The target is the N-terminal MTTase domain of RimO from Thermotoga maritima, the enzyme that methylthiolates ribosomal protein uS12. The site is a mostly helical surface, with a hydrophobic centre bordered by charged side chains.

Target sequence: MRVGIKVLGCPKNEADCEVLAGVLREGGHEIVFDVKDADVVVLDTCAFIEDAKRESIDEIFSFVDAKDQYGYKLVVKGCLVQRYYEELKKEIPEVDQWIGVADPEEIANAIENGTD

Starting design, a 72-residue minibinder: SERLFRIRQQLRQILLRAVLLVLNYKMERERLERMAANGGDKEEVRRRRERLERDFRKYSRQYREEYKRVLQ

Folding the sequences together gives this model.
């Protein structure tokens, strides 16, 4: 798969996503930087403060709006999902996969298997 | 077109507020449950729960009506 990774928030999320990118490359996937090249877009989210929660939801909708134009599957992960999974799944059904907080190898396996 | 773009932006803002309403409702409900469990003032918790429920119903209805109006 060609996988695009978009990171919101803090340096910890960037570091975790660099590890995830490495795991995905070892699994035979390609990391891409433009959504037009992606089969899957992974959006890493933050809910630490209200502004981060709002920013994360705004970005989710931006990627939802672009799905039909570029044809990627949208995967949303991180602490926002860990806390609000049931609500987000109900309110934003256009997201293809929701992943909470997990180790990079678990996230990669979930993406490959299409499991929440 | 410019018209479709404006409609999409309006709908996006309504949906964003609706999602935040739901998430913040869950957050506040859980906070009030913790207050009650930790010996908080029962009457104060009751009043805040009633306001929370009333506001949630009011704004949920308002956002649904707003969404329908944009689609007309």
């Amino acid at each position: 798969m060609r996988v695009g990774i978009k990171v919101l928030g803090c340096p910890k999320n960037e570091a975790d996503c660099e590890v995830l990118a490495g795991v995905l490359r070892e699994g035979g996937h390609e990391i891409v930087f433009d959504v037009k090249d992606a089969d899957v877009v992974v959006l890493d989210t933050c809910a630490f403060i209200e502004d981060a929660k709002r920013e994360s939801i705004d970005e989710i909708f931006s990627f939802v709006d672009a799905k039909d134009q570029y044809g990627y599957k949208l995967v949303v992960k991180g602490c926002l999902v860990q806390r609000y999974y049931e609500e987000l799944k109900k309110e934003i059904p256009e997201v293809d996969q929701w992943i909470g907080v997990a180790d990079p190898e678990e996230i990669a396996n979930a993406i490959e298997n299409g499991t929440d | 077109s410019e018209r479709l773009f404006r409609i999409r932006q309006q709908l996006r803002q309504i949906l964003l507020r609706a999602v935040l309403l739901v998430l913040n409702y869950k957050m506040e409900r859980e906070r009030l449950e913790r207050m009650a469990a930790n010996g908080g003032d029962k009457e104060e918790v009751r009043r805040r729960r009633e306001r929370l429920e009333r506001d949630f119903r009011k704004y949920s209805r308002q956002y649904r009506e707003e969404y329908k109006r944009v689609l007309q």

None of the binders described here has been made or assayed, and all structures and binding effects are predictions.

The starting binder engages the site through its first helix. Its Leu15, Leu16, Val19, Leu20 and Leu23 cover the patch around target Ile57 and Phe61, while its Arg12 and Lys26 form salt bridges with target Asp65 and Glu87, respectively. Each variant is built from, and compared with, the best design so far, called the reference.

## Variant 1: N24D

N24D ranks worse than the starting design. Binder Asn24 hydrogen-bonds to target Glu50 and Lys53, and with aspartate there the binder cannot be placed reliably. A negative charge beside Glu50 may be responsible.

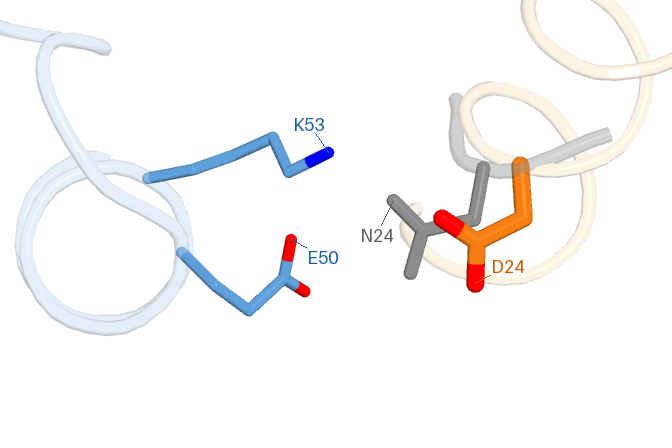
N24D, with the old side chain in gray, the new one in orange, and target Glu50 and Lys53 in blue. These views use one predicted model apiece and draw its polar contacts as dashes; the text counts only contacts that most of the models share.

## Variant 2: V70A

V70A is expected to hurt binding. Position 70 lies on the binder's second helix, where neither residue keeps contact with the target. Binder Leu23 loses its packing against target Leu88, but the contacts do not explain how the effect reaches the interface.

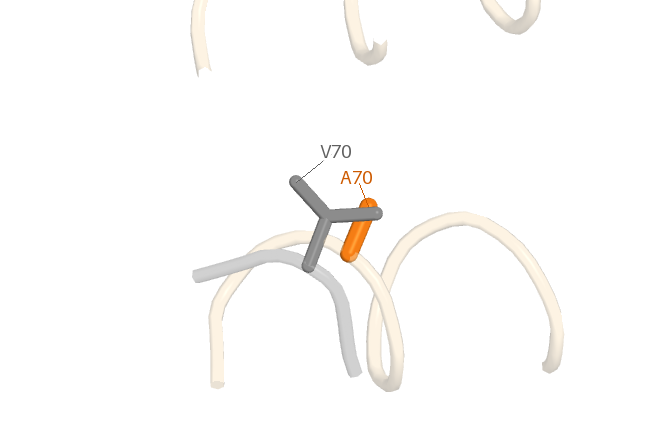
V70A, with no target residue near enough to be drawn.

## Variant 3: N24D and R31K

Together, N24D and R31K come out behind in the prediction. Binder Asp24 forms a salt bridge with target Lys53 but lies near the like charge of Glu50, formerly a hydrogen-bond partner. Position 31 has no lasting target contact before or after. Binder Arg12 also loses its interactions with target Phe61 and Asp65, so any cost may extend beyond local repulsion.

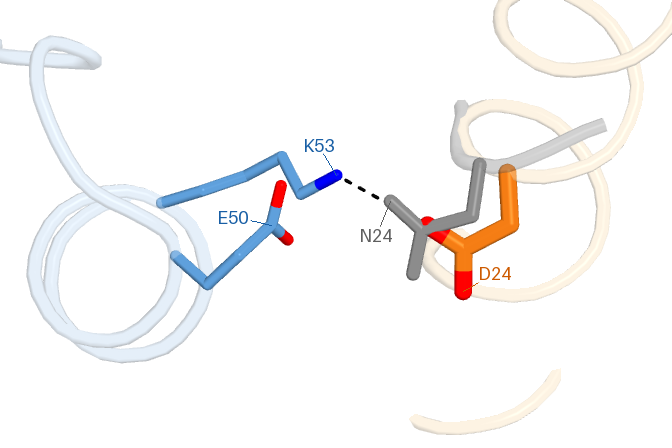
N24D beside target Glu50 and Lys53.

## Variant 4: Q9M and L16R

With Q9M and L16R, computed binding goes down sharply, and no dependable binding geometry emerges. Binder Gln9 has no steady partner in the reference, whereas Leu16 rests on target Ile57 and Phe61. A long, charged arginine plausibly suits this patch poorly, although the mutations are not separated.

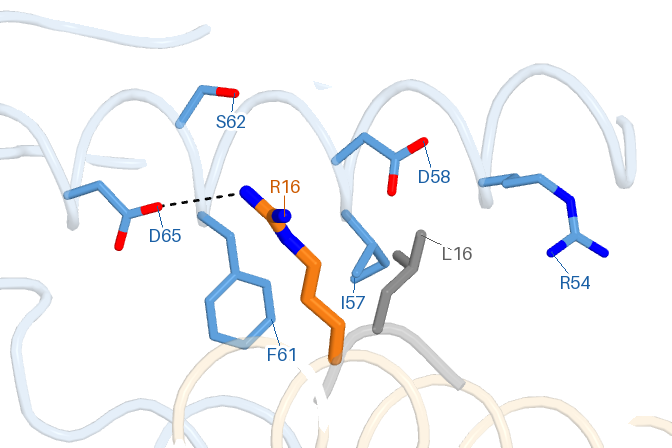
L16R among target Arg54, Ile57, Asp58 and Phe61.

## Variant 5: L15Q and L16Q

The pair L15Q and L16Q ranks better and gives a new reference. Both binder glutamines keep the leucines' packing against target Phe61, although position 16 gives up Ile57. Gln15 adds hydrogen bonds to target Glu94 and the backbone of Glu91, while binder Asn24 loses its bond to target Glu50. Glutamine seems suited to the edge of the patch, where its methylene groups can cover the ring and its amide can reach polar neighbours.

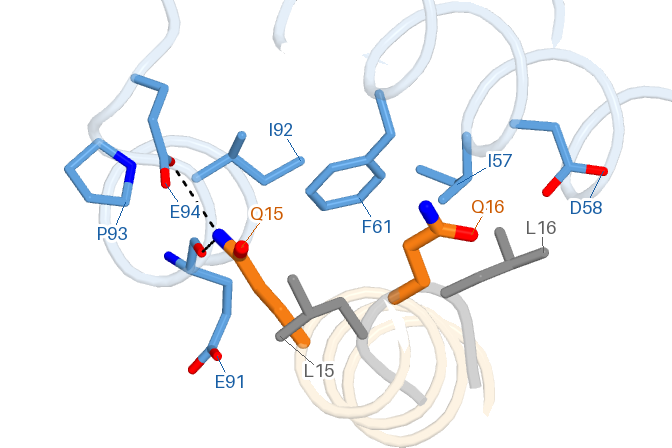
L15Q and L16Q with target Ile57, Phe61, Glu91 and Glu94.

## Variant 6: M27Q

M27Q is predicted to stabilize the complex and is carried forward. Binder Met27 only grazes target Glu50, Lys53, Arg83 and Tyr84, whereas Gln27 hydrogen-bonds to Lys53. Replacing a loose contact with a defined polar one may account for the gain in this background.

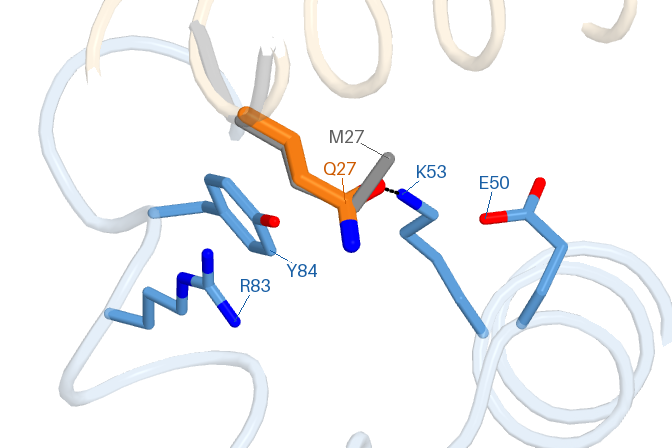
M27Q with target Glu50, Lys53, Arg83 and Tyr84.

## Variant 7: V19T

V19T comes out slightly ahead in the prediction and joins the reference. Threonine is close to valine in size and branching, and it touches the same target residues: Ile57, Phe61, Glu91 and Ile92. The small gain may reflect a new hydrogen bond nearby, between binder Gln16 and target Asp58.

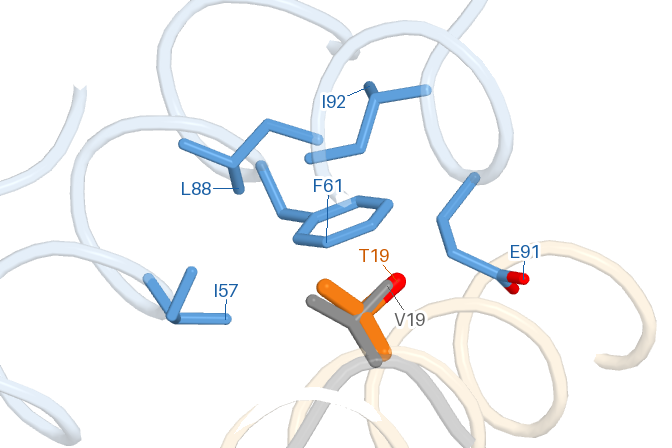
V19T amid target Ile57, Phe61, Glu91 and Ile92.

## Variant 8: R17K and T19A

Combining R17K with T19A lowers computed binding. Neither residue at binder position 17 engages the target steadily. Ala19 no longer reaches target Ile57, and binder Leu20 loses that contact too. Thinner packing is a likely cause, apparently not offset by a new hydrogen bond from binder Gln27 to target Asp51, but R17K may also contribute.

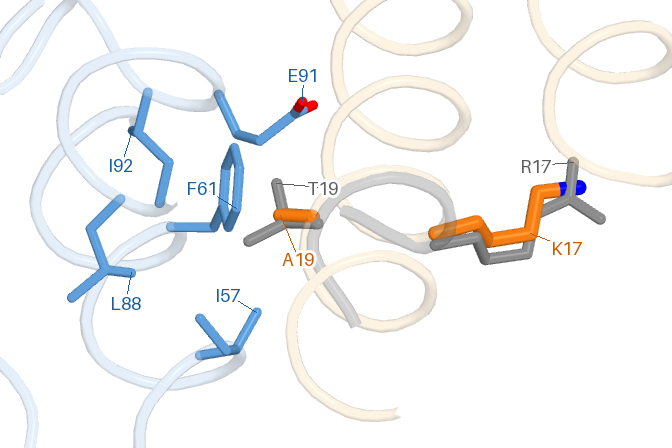
T19A and R17K, shown with target Ile57, Phe61, Glu91 and Ile92.

## Variant 9: R12A

R12A ranks far worse. In the reference, binder Arg12 lies against target Phe61 and Val64 and forms salt bridges with Asp65, Asp68 and Glu94. Alanine offers neither the reach nor the charge, and the modelled complex becomes uncertain, which suggests that the arginine anchors this end of the helix.

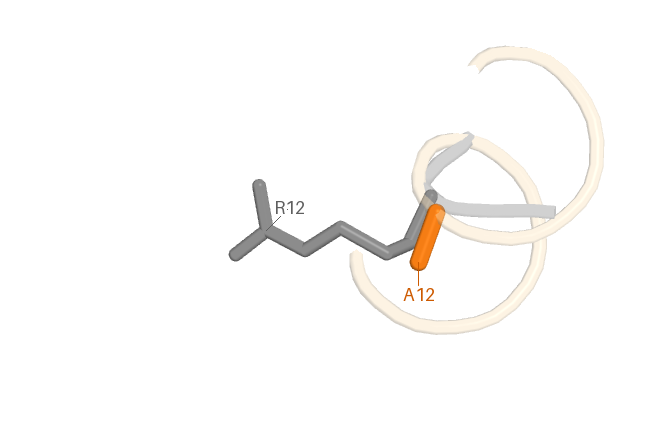
R12A, with the old binder overlaid on the new pose and no target residue close enough to draw.

## Variant 10: T19M and E30D

T19M with E30D is predicted to destabilize the complex severely. In the reference, binder Thr19 sits in the hydrophobic centre and Glu30 pairs with target Arg83, but the variant yields no trustworthy arrangement. Methionine could crowd the centre, or the shorter aspartate could fall short of Arg83; this variant cannot distinguish the two.

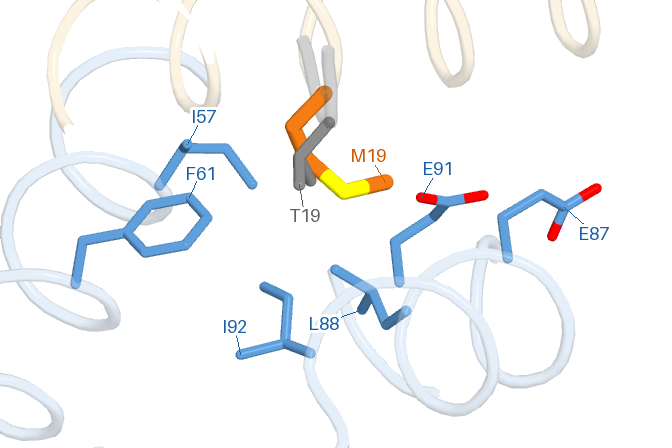
T19M with target Ile57, Phe61, Leu88 and Ile92.

## Variant 11: A18Y

A18Y leaves computed binding about level and is not adopted. Binder Tyr18 leans on target Glu91, which alanine hardly reaches. However, binder Arg12 loses its salt bridge to target Glu94, and binder Thr19 and Leu20 lose their packing against target Ile57, so gains and losses may cancel.

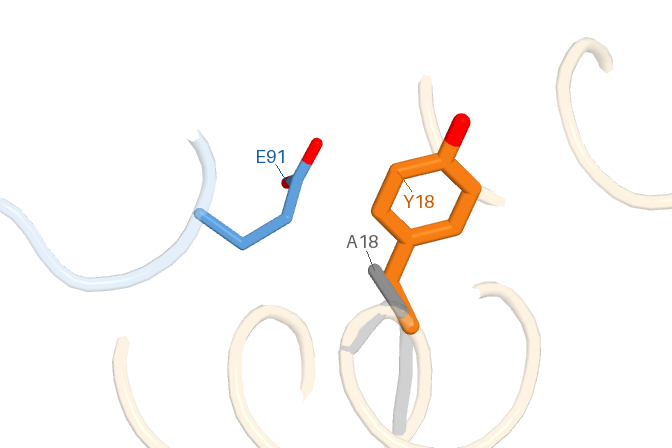
A18Y next to target Glu91.

## Variant 12: T19M

On its own, T19M falls far behind in the prediction, again without a reliable placement. It is therefore sufficient for a large loss even without E30D. The space that binder Thr19 occupies among target Ile57, Phe61, Glu91 and Ile92 probably cannot accept a long side chain.

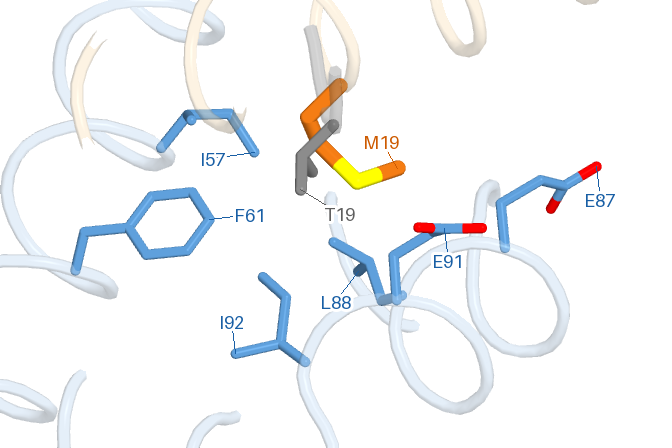
T19M surrounded by target Ile57, Phe61, Glu91 and Ile92.

## Variant 13: T19V and N24Y

T19V and N24Y together are expected to hurt. Binder Val19 retains most of threonine's packing, but Tyr24 finds no steady partner, forfeiting asparagine's hydrogen bond to target Lys53. The bond between binder Gln16 and target Asp58 also disappears. Since valine earlier ranks only slightly below threonine, tyrosine probably shares in the loss.

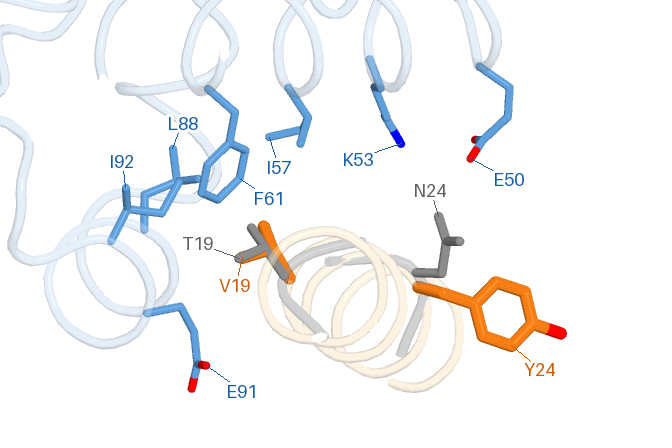
T19V and N24Y with target Glu50, Lys53, Ile57 and Phe61.

## Variant 14: Q16H

Q16H ranks about the same, so the reference keeps glutamine. Binder His16 preserves the hydrogen bond to target Asp58 and the packing against Phe61, and also reaches Ile57. Losses elsewhere, including the salt bridge from binder Glu30 to target Arg83, may balance this addition.

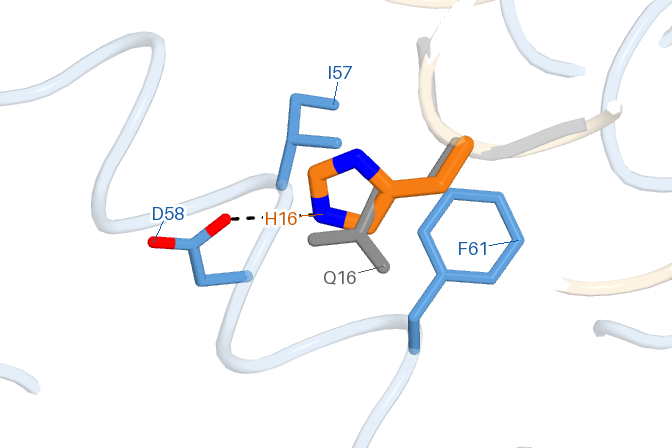
Q16H facing target Ile57, Asp58 and Phe61.

## Variant 15: N24D and L71A

With N24D and L71A, computed binding goes up slightly, and both mutations enter the reference. Binder position 24 exchanges a hydrogen bond to target Lys53 for a salt bridge, while position 71, on the second helix, has no steady target contact in either form.

Aspartate may cost less here than in variants 1 and 3 because binder Asn24 no longer has a hydrogen bond to target Glu50 to lose. The gain cannot, however, be assigned to either mutation alone.

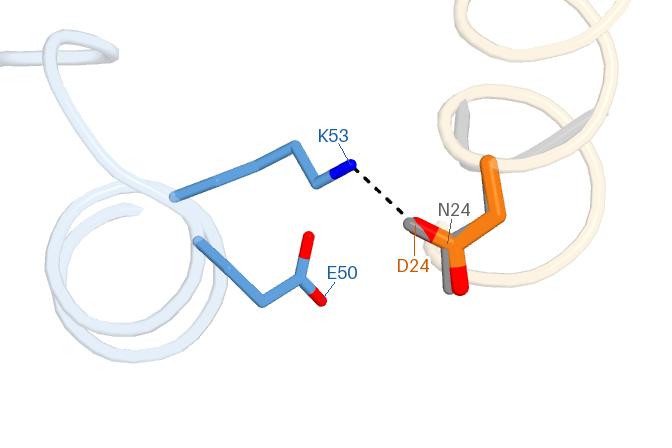
N24D near target Glu50 and Lys53.

## Variant 16: Q27M

The reversion Q27M makes little predicted difference, and Gln27 stays. Methionine trades the hydrogen bond to target Lys53 for packing against Lys53 and Tyr84, while binder Glu30 switches from target Arg83 to Tyr84. Methionine makes fuller contact here than before variant 6, which may explain why glutamine's advantage does not recur.

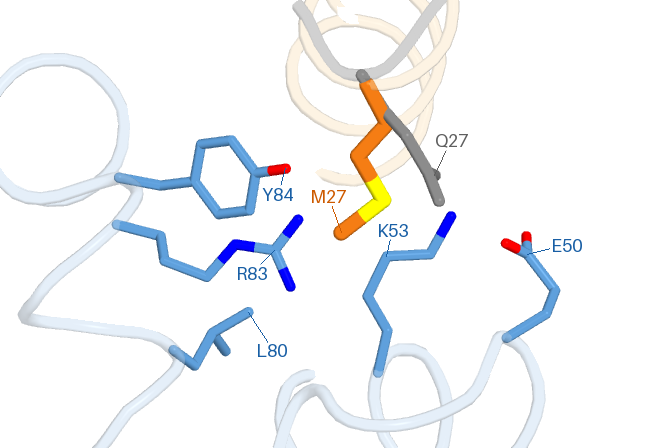
Q27M among target Lys53, Arg83 and Tyr84.

## Variant 17: Q15L

Q15L sends computed binding steeply down. Binder Leu15 still touches target Phe61 but cannot hydrogen-bond to Glu94 or the Glu91 backbone. Binder Arg12 also loses its hold on target Val64 and Asp68. This single reversion isolates the value of Gln15 and suggests that it underlies much of the gain in variant 5.

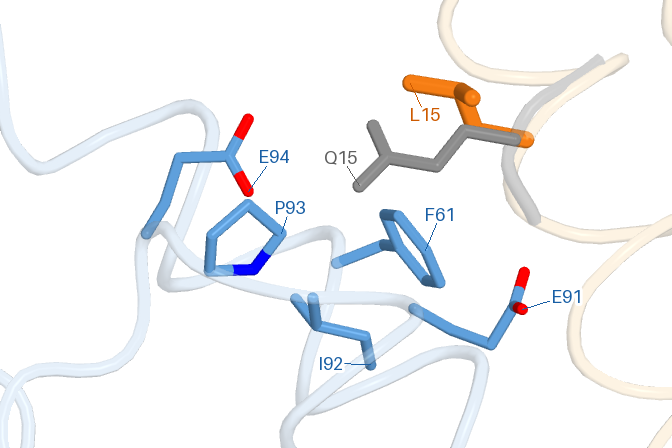
Q15L with target Phe61, Glu91 and Glu94.

## Variant 18: L20W

L20W comes out roughly even in the prediction and is not retained. Binder Trp20 keeps leucine's contacts with target Arg54 and Ile57 and adds packing and a hydrogen bond to Asp58, while binder Lys26 loses its bond to the backbone of target Arg83. The position appears to have room for a large ring without profiting from it.

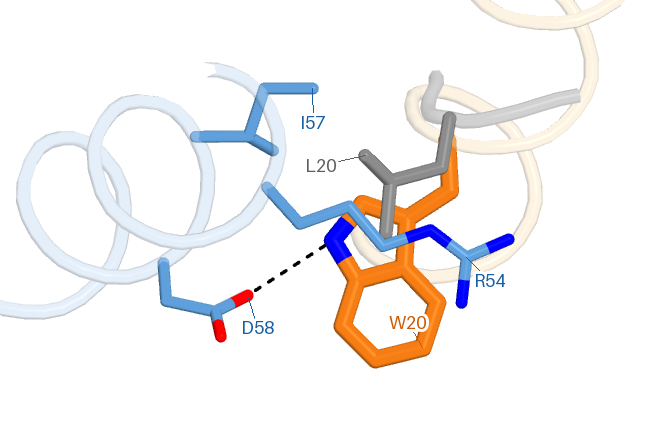
L20W beside target Arg54, Ile57 and Asp58.

## The resulting design

The best design overall is variant 15, which carries L15Q, L16Q, V19T, N24D, M27Q and L71A. It ranks far better than the starting design, and its interface is predicted with confidence.

Final sequence: SERLFRIRQQLRQIQQRATLLVLDYKQERERLERMAANGGDKEEVRRRRERLERDFRKYSRQYREEYKRVAQ

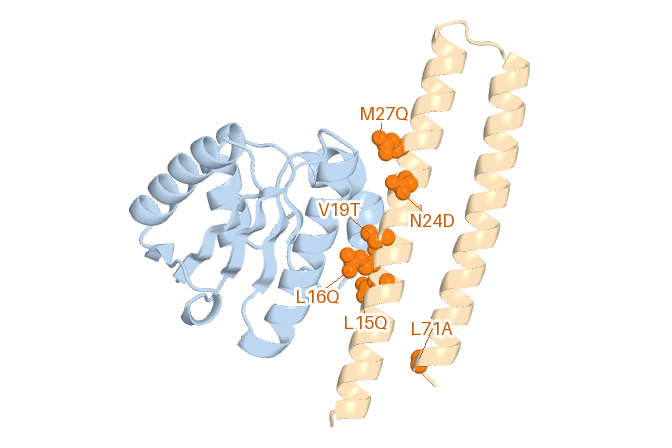
The final complex, with the target in pale blue, the binder in pale orange and the side chains that differ from the start as orange spheres.

The predictions favor a helix that covers target Ile57 and Phe61 while bonding to the polar residues around them. The clearest preferences are arginine at binder position 12, facing target Asp65, Asp68 and Glu94, and glutamine at 15, combining packing with hydrogen bonds. Position 19 is best served by a small branched residue, with threonine slightly ahead of valine. Binder Val22, Leu23, Lys26 and Glu30 extend the modelled interface over target Arg83, Tyr84 and Glu87, although none is varied alone.

Other binder positions allow a choice: glutamine or histidine at 16, leucine or tryptophan at 20 and, in the final background, glutamine or methionine at 27. At 24, the predictions favor a short polar partner for target Lys53, with aspartate acceptable only in some contexts. They argue most strongly against alanine at 12, leucine at 15 and methionine at 19. On the weaker evidence of paired mutations, arginine at 16, alanine at 19 and tyrosine at 24 are also best avoided.